The target is a helix-turn-helix domain protein from Methylophaga, and the sequence used here may be just one domain of it.

Target sequence: MQKKAKNRAEIIEQLKERMNSFKLTVTHDPLVPEWLAADMLRLKSDVFVEIVLLDDCPLKPIYKSGGRFYRLDDIAEFYETYE

The binder is a 126-residue nanobody, numbered sequentially rather than by an antibody scheme.

Starting sequence: QVQLQESGGGLVQAGGSLRLSCAASGGNLRFLNMAWFRQAPGKAREFAAGIESGYGSTDYEDSVKGRFTISRDNAKNTMYLQMNSLKPEDTAVYYCAARSMFRKGPISDPSSYSYWGKGTQVTVSS

A model of the two together, with the target as the first chain:
Amino acid sequence: MQKKAKNRAEIIEQLKERMNSFKLTVTHDPLVPEWLAADMLRLKSDVFVEIVLLDDCPLKPIYKSGGRFYRLDDIAEFYETYE
Amino acid sequence: QVQLQESGGGLVQAGGSLRLSCAASGGNLRFLNMAWFRQAPGKAREFAAGIESGYGSTDYEDSVKGRFTISRDNAKNTMYLQMNSLKPEDTAVYYCAARSMFRKGPISDPSSYSYWGKGTQVTVSS
Repeated sequence: MQKKAKNRAEIIEQLKERMNSFKLTVTHDPLVPEWLAADMLRLKSDVFVEIVLLDDCPLKPIYKSGGRFYRLDDIAEFYETYE
Repeated sequence: QVQLQESGGGLVQAGGSLRLSCAASGGNLRFLNMAWFRQAPGKAREFAAGIESGYGSTDYEDSVKGRFTISRDNAKNTMYLQMNSLKPEDTAVYYCAARSMFRKGPISDPSSYSYWGKGTQVTVSS
């Protein structure tokens, strides 16, 4: 099995570039809408929701007008830890 | 809500083999740690074999090591327990169990599991 090593900073930079490609504002602590969070982890939205509903999932949704959002830093940590 | 259904239990003579299946629905077993536990009459439920998500690292109770093999088929969303060289002491109800891949602690700890099947009887006659 091939394993691709990336550090947290590289992951964060790539995710910020992904946000920019969809013309989303990238602040110092960006919030990512759920559809994009799923896309960033290369998961279909229904699979992503299944994962975040698992007990003890470290990805915690933030509820805002317009749905569920996730901190970019949390997505990066998840990617680094589990993918 | 993850649901688990065991199958493959039955009556077998000592030295024989059985393959248990645990079909998962309502969840993707790729993201679950899963295990088989067994309970003989009058005894506590004990760990038999476990398989982690990801690489699929396995662990076995000492008395079944070398005889039992846990595996999974992600395409069928099904976990298996291949049981060879069966002994009368293997007679028990076998339970499939699952927990979130995020749950910490030993895979052998039954209290860490959130989802359980109803069990399937395995009876090994001499």

The site on the target combines hydrophobic residues from helices (V47, I51, F78, Y82) and loops (L54, C57, P58) with the acidic E50, D55 and D56. Every structure and binding outcome here is computed, not measured.

In the starting model, the binder's CDR1 places F31 against target V47 and I51. Its CDR3 supplies M101 and F102 as hydrophobic contacts, and S100 and R103 as polar ones. Each candidate is made from and compared with the parent, the best design so far. Edits always refer to the binder.

For binding to the target, Y55F+R103I+S114G is predicted to be very harmful. In the parent, R103 in CDR3 forms salt bridges with target D55 and D56, which isoleucine cannot do, while binder Y55 in CDR2 and S114 in CDR3 only graze the target. The lost charge is a plausible cause, but the edits come together and the candidate has no reliable pose to inspect.

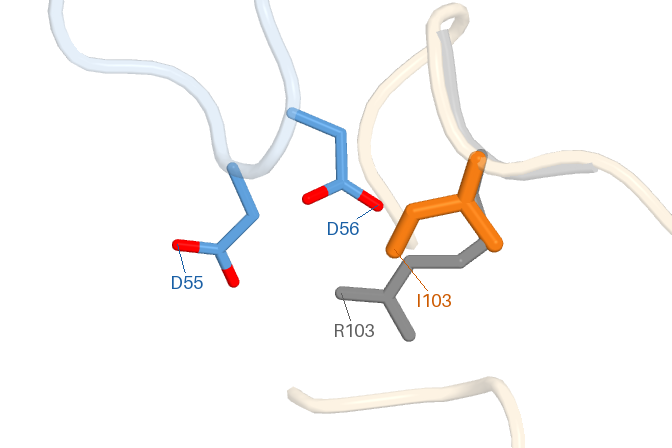
R103I beside target D55 and D56, with the old side chain in gray, the new one in orange and target residues in blue. Each close-up shows one of several predicted models, with close polar atoms joined by dashes; the text follows the consensus of the predictions, so the two can differ.

In silico, Y55K+M101Q+S114F should lower affinity for the target. Binder M101 lies against the ring of target Y82, and glutamine makes that side chain polar. The other edits replace marginal contacts. With no dependable placement for the candidate, the loss cannot be assigned to one edit.

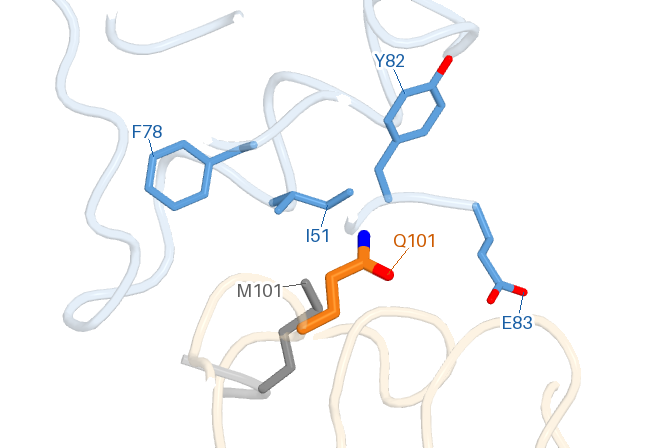
M101Q with target I51, F78, Y82 and E83.

Predicted binding after N28D+S114R remains comparable. In CDR1, N28 has a backbone hydrogen bond with target E50, whereas D28 puts a negative charge near that glutamate. R114 turns a faint contact with target D55 into a salt bridge. The repulsion and attraction may cancel, or both may matter little. The starting design stays the parent.

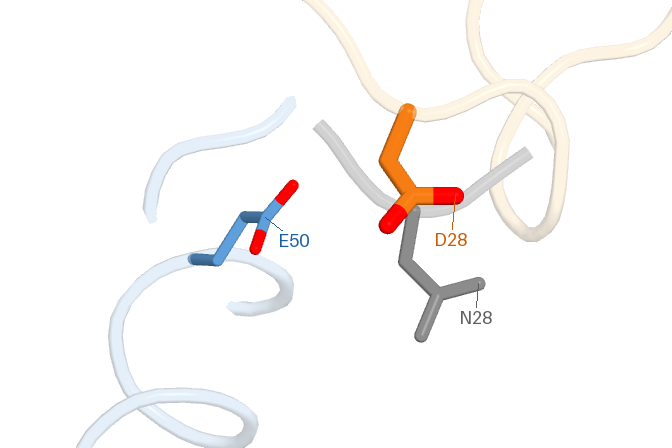
N28D next to target E50.

Following N28Q+Y55W+F102Y, the binder is expected to bind much more weakly. Binder F102 sits among target I51, L54, D56, C57, P58, F78 and Y82, and tyrosine adds a hydroxyl that this mostly nonpolar pocket may not accommodate. The other two side chains also grow, and the model settles on no pose that could separate the effects.

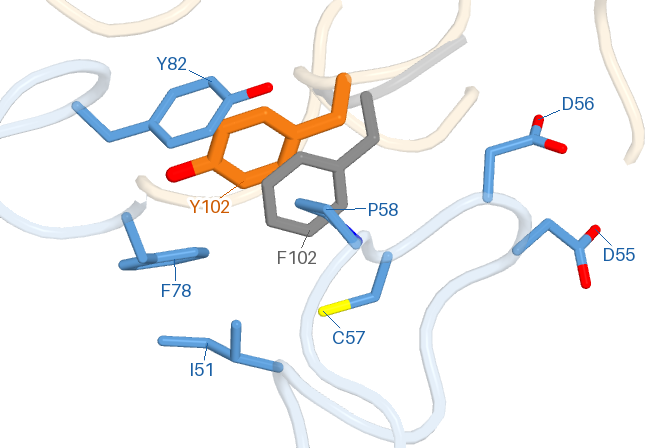
F102Y, laid onto the parent's pose, with target residues including I51, P58, F78 and Y82.

Consider F31S+S100F+F102N. Relative to the parent, computed affinity is greatly lowered. Small polar residues replace both the ring against target V47 and I51 and the ring in the pocket. Binder S100, which hydrogen-bonds to the backbone of target D55, also loses its hydroxyl. The candidate cannot be placed reliably, which fits the removal of so much hydrophobic contact.

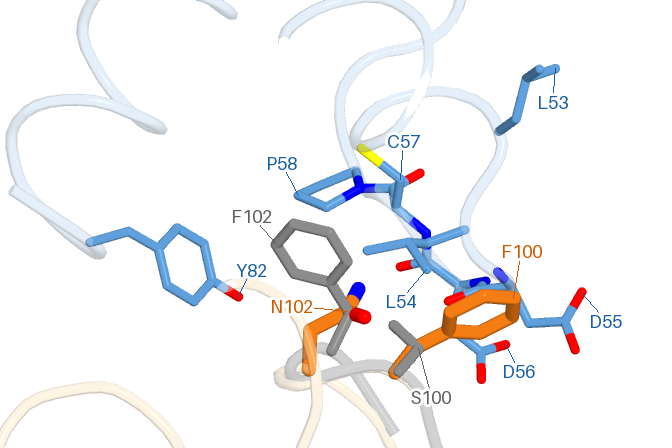
F102N and S100F, laid onto the parent's pose, with target L53 through P58 and Y82.

Should the binder carry Y55S+S100Y+Y115W, its affinity is predicted to fall. Binder Y55 and the CDR3 residue Y115 make only glancing contacts in the parent. At position 100, a bulky ring replaces a small hydrogen-bonding residue close to target D55 and could crowd that loop. The pose is too uncertain to check this.

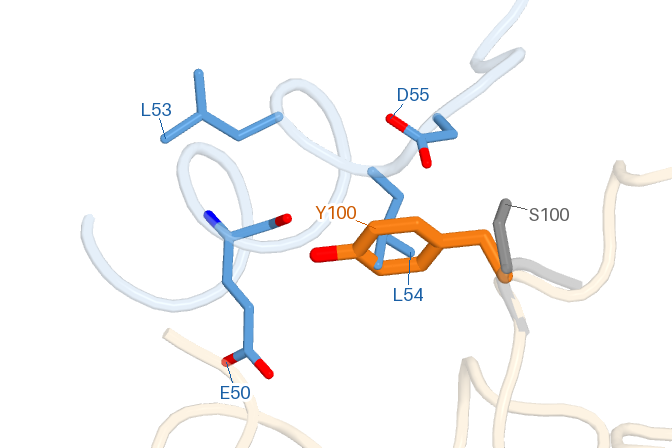
S100Y, laid onto the parent's pose, near target E50, L53, L54 and D55.

For binding to the target, G54V+S114D is predicted to be beneficial. Binder G54 in CDR2 has no stable contact, but valine reaches target I51 and adds hydrophobic contact. D114 gives up the serine's faint contact with target D55. The pose also shifts, so that binder Y55 hydrogen-bonds to the backbone of target L41 and rests against L43 and E83. Binder S100 leaves target D55, and R103 loses its salt bridge to D56. The gain may come from this new seating of CDR2, although neither edit is tested alone. This candidate becomes the parent.

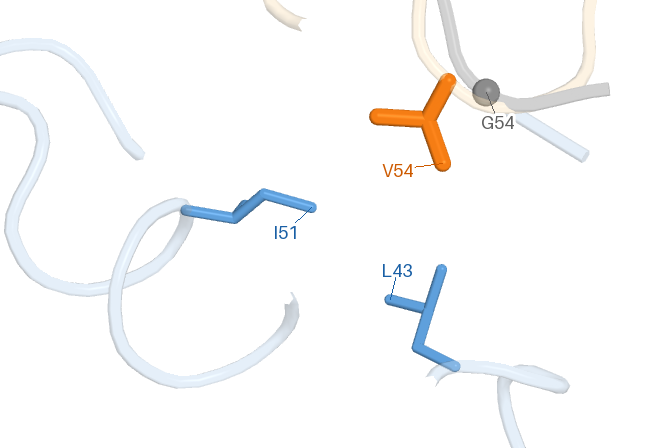
G54V with target L43 and I51, the old binder laid onto the new pose.

In silico, S111N should not alter affinity. Neither serine nor asparagine at this CDR3 position makes a lasting contact with the target. Binder F31 loses touch with target V47, at no evident cost. The edit is not kept.

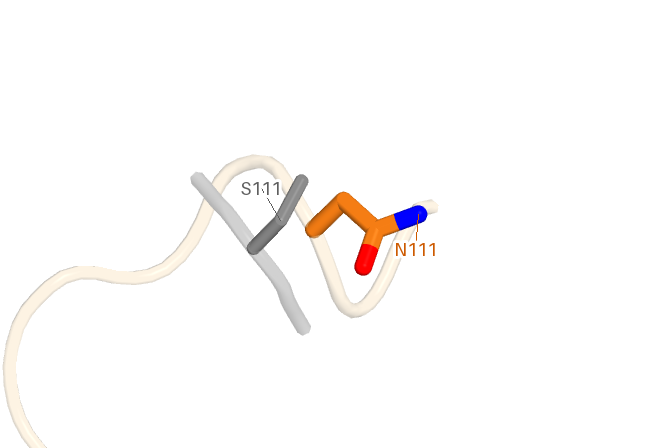
S111N, with no target residue close enough to be drawn.

Modelled binding after Y55M deteriorates. Binder Y55 now hydrogen-bonds to the backbone of target L41 and lies against L43, Y82 and E83, whereas methionine merely brushes Y82. Contacts from binder V54 to target I51 and from F102 to target Y82 also disappear. A flexible side chain with neither ring nor hydroxyl seems unable to hold this edge of the interface.

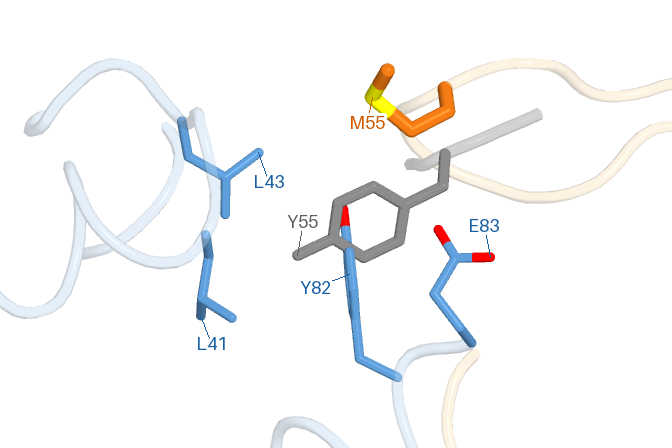
Y55M with target L41, L43, Y82 and E83.

Following R30L+S57K+S100R, the binder is expected to bind more strongly. In CDR1, L30 keeps the arginine's contact with target V47, using a side chain that better matches a nonpolar partner. Binder position 57 in CDR2 has no regular contact before or after. S100, which hydrogen-bonds to target D56 in the shifted pose, becomes an arginine that forms a salt bridge with it. That charge pair is an appealing explanation, but it is not isolated. Binder F31 loses its contact with target L54. All three edits pass into the new parent.

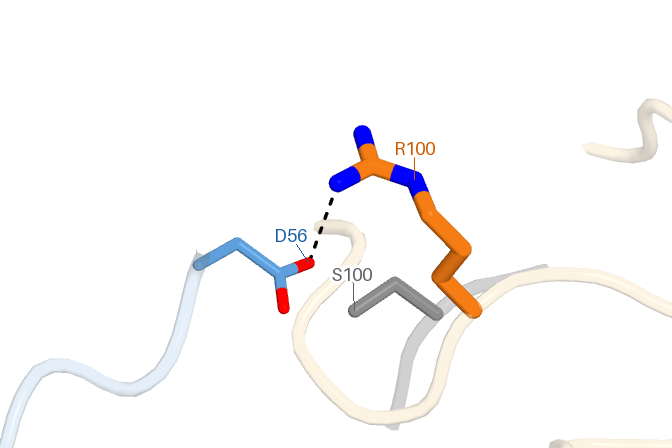
S100R beside target D56.

Consider L30W+F31R+F102M. Predicted affinity is lowered sharply. Tryptophan adds bulk beside target V47, arginine replaces the ring that covers target V47, E50 and I51, and methionine replaces the ring in the pocket. Arginine could in principle pair with E50, but no trustworthy pose emerges. Losing both phenylalanines probably outweighs any such benefit.

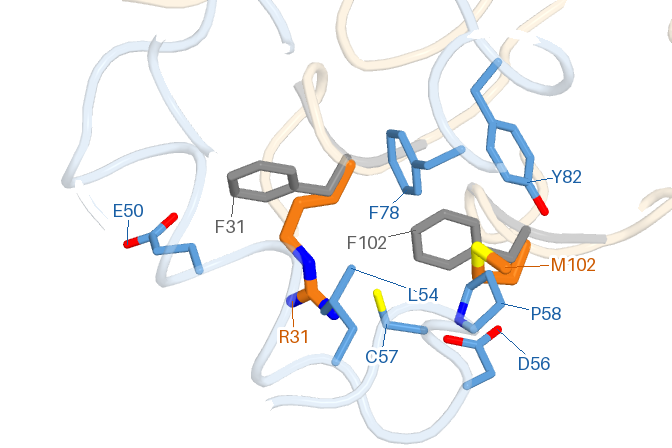
F102M and F31R, laid onto the parent's pose, with target residues including E50, L54, P58, F78 and Y82.

Should the binder carry F31Y+R99L+R100S, its computed affinity falls steeply. Y31 gains a hydrogen bond to target E50 and touches L54, keeping I51 but losing V47. S100 trades the salt bridge with target D56 for a hydrogen bond. Binder position 99 in CDR3 stays out of steady contact, though it could help shape the loop. The lost salt bridge may contribute, but these modest contact changes do not fully explain so large a drop.

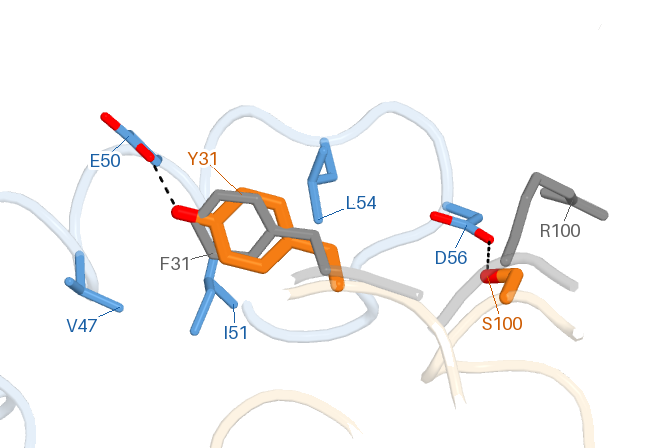
F31Y and R100S with target V47, E50, I51, L54 and D56.

For binding to the target, S53A is predicted to be beneficial. Neither side chain at this CDR2 position engages the target steadily, and the only change in contacts is that binder M101 leaves target I51. The contacts therefore do not explain the gain. An indirect effect on the loop carrying binder V54 and Y55 is possible. S53A is carried forward in the new parent.

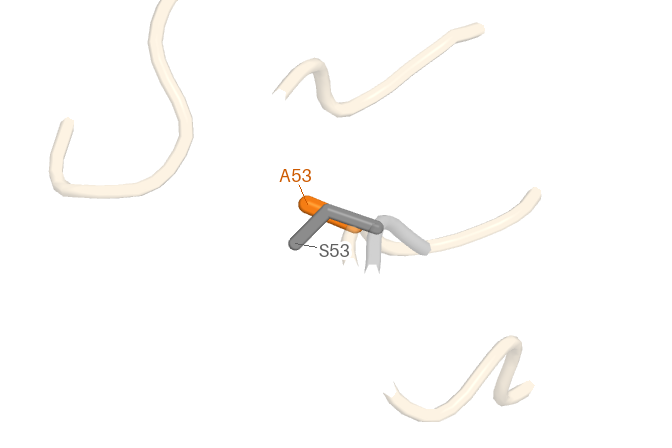
S53A, with no target residue near enough to be drawn.

In silico, F102L should lower affinity greatly. This edit isolates the pocket residue, which spans target I51, L54, D56, C57, P58, F78 and Y82. Leucine is still hydrophobic, yet the model can no longer place the binder with confidence. The pocket apparently needs the size or flat shape of the phenyl ring as well as its nonpolar character.

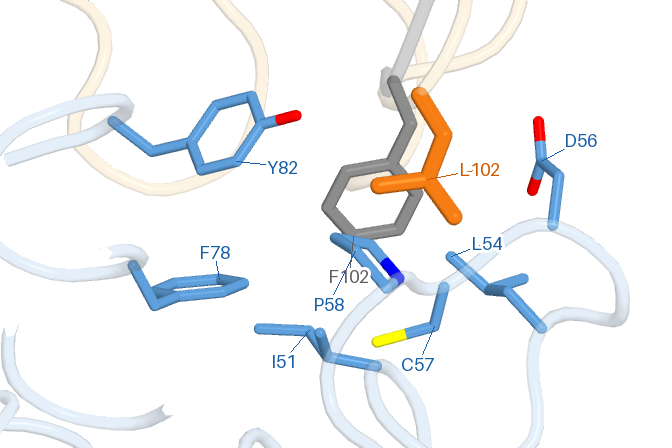
F102L, laid onto the parent's pose, among target I51, L54, D56, C57, P58, F78 and Y82.

Predicted binding after F102K deteriorates severely. Lysine might seem a match for the nearby target D56, but it removes the ring and brings a charge into largely hydrophobic surroundings. No reliable pose remains. As with leucine, the likely problem is that the side chain cannot fill the pocket as phenylalanine does.

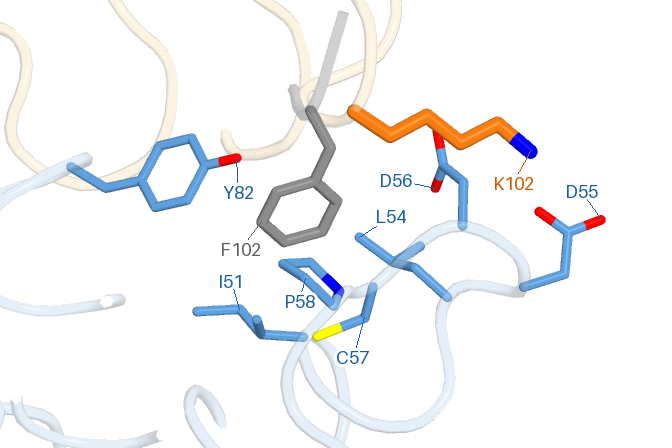
F102K, laid onto the parent's pose, with target residues including I51, D55, D56, P58 and Y82.

Following E52D+Y55L+M101D, the binder is expected to bind far more weakly. Binder E52 in CDR2 only skims target Y82, and M101 now makes light contact with target F78 and Y82. Aspartate at 101 would put a charge beside those rings, while leucine at 55 cannot keep the hydrogen bond to target L41. Either could hurt, but the candidate's placement is too uncertain to tell.

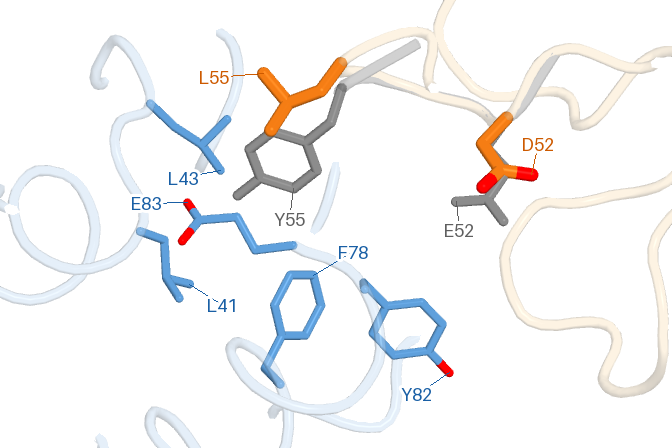
Y55L and E52D, laid onto the parent's pose, with target L41, L43, F78, Y82 and E83.

Consider F31W+Y55F+F102M. Modelled affinity is lowered by a wide margin. The binder's ring over target V47, E50 and I51 grows, the hydroxyl facing target L41 goes, and the pocket ring becomes a flexible chain. All three new residues are hydrophobic, yet no convincing pose results. Given the single edits at 102, F102M could suffice, so this says little about the other two.

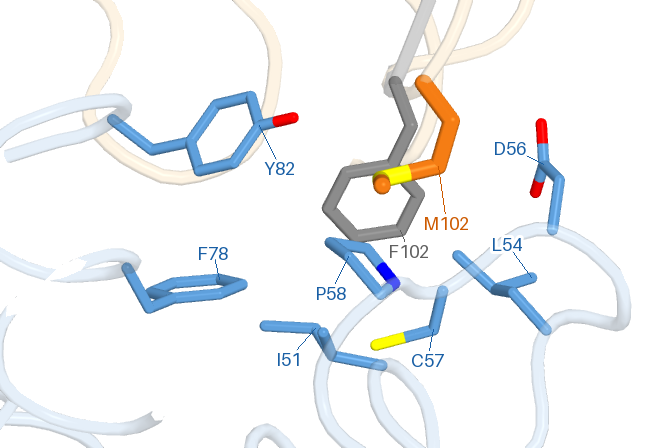
F102M, laid onto the parent's pose, with target I51, L54, D56, C57, P58, F78 and Y82.

Should the binder carry Y55W+F102V, its affinity is predicted to fall a long way. Tryptophan changes the size and hydrogen-bonding geometry of the residue facing target L41 and L43. Valine is even smaller than leucine and would presumably leave much of the pocket empty. The pose is unreliable, and the tryptophan's own effect is unknown.

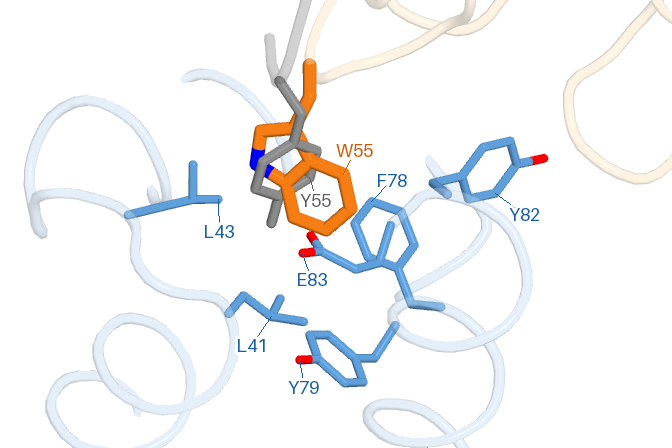
Y55W with target L41, L43, F78, Y79, Y82 and E83.

For binding to the target, Y55R is predicted to be harmful. Arginine keeps a hydrogen bond to the backbone of target L41, adds one to the backbone of R42 and forms a salt bridge with E83. Binder M101 also gains contact with target L54. What goes is the tyrosine's close fit against target L43, Y82 and E83. Together with Y55M, this suggests that the ring's fit is worth more than extra polar bonds, which compete with water. The parent is retained.

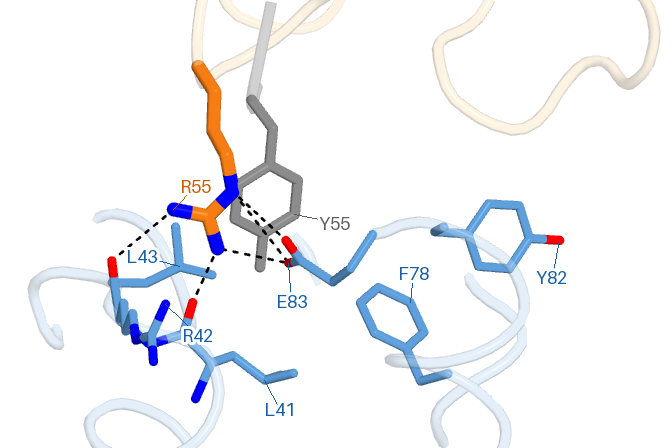
Y55R with target L41, R42, L43, F78, Y82 and E83.

The best design overall is the starting nanobody with R30L+S53A+G54V+S57K+S100R+S114D. It is predicted to bind far better than the start, and its modelled interface is of moderate confidence.

Final sequence: QVQLQESGGGLVQAGGSLRLSCAASGGNLLFLNMAWFRQAPGKAREFAAGIEAVYGKTDYEDSVKGRFTISRDNAKNTMYLQMNSLKPEDTAVYYCAARRMFRKGPISDPSSYDYWGKGTQVTVSS

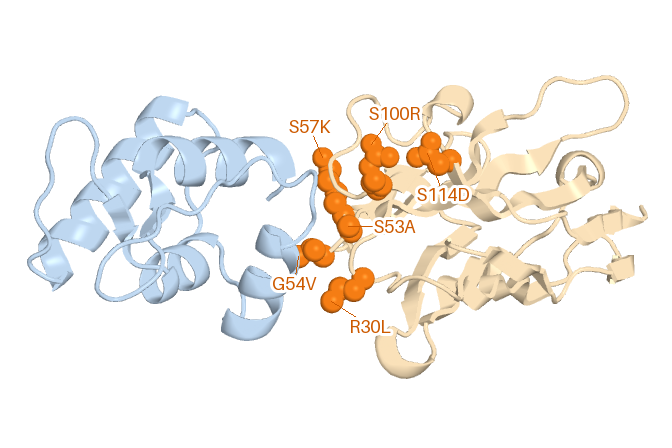
The whole final complex, with the target in pale blue, the binder in pale orange and side chains that differ from the start as orange spheres.

Against this target, the predictions favor a hydrophobic center with polar contacts at its edges. The clearest preference is for phenylalanine at binder position 102, in the pocket around target I51, L54, P58, F78 and Y82. Leucine and lysine each cause a large predicted loss there, as does every combination that replaces this ring. Next comes tyrosine at binder position 55, which offers both a hydrogen bond to the backbone of target L41 and a ring against L43, Y82 and E83. Neither methionine nor arginine matches it.

The predictions also favor a compact hydrophobic residue, valine, at binder position 54 against target I51, phenylalanine at 31 over target V47, E50 and I51, and a positive arginine at 100 facing target D56, although these rest on combined edits. Alanine is preferred to serine at binder position 53 for reasons the contacts do not show. They argue against shrinking or charging the pocket residue, and against giving up a well-fitted aromatic ring for additional hydrogen bonds or salt bridges.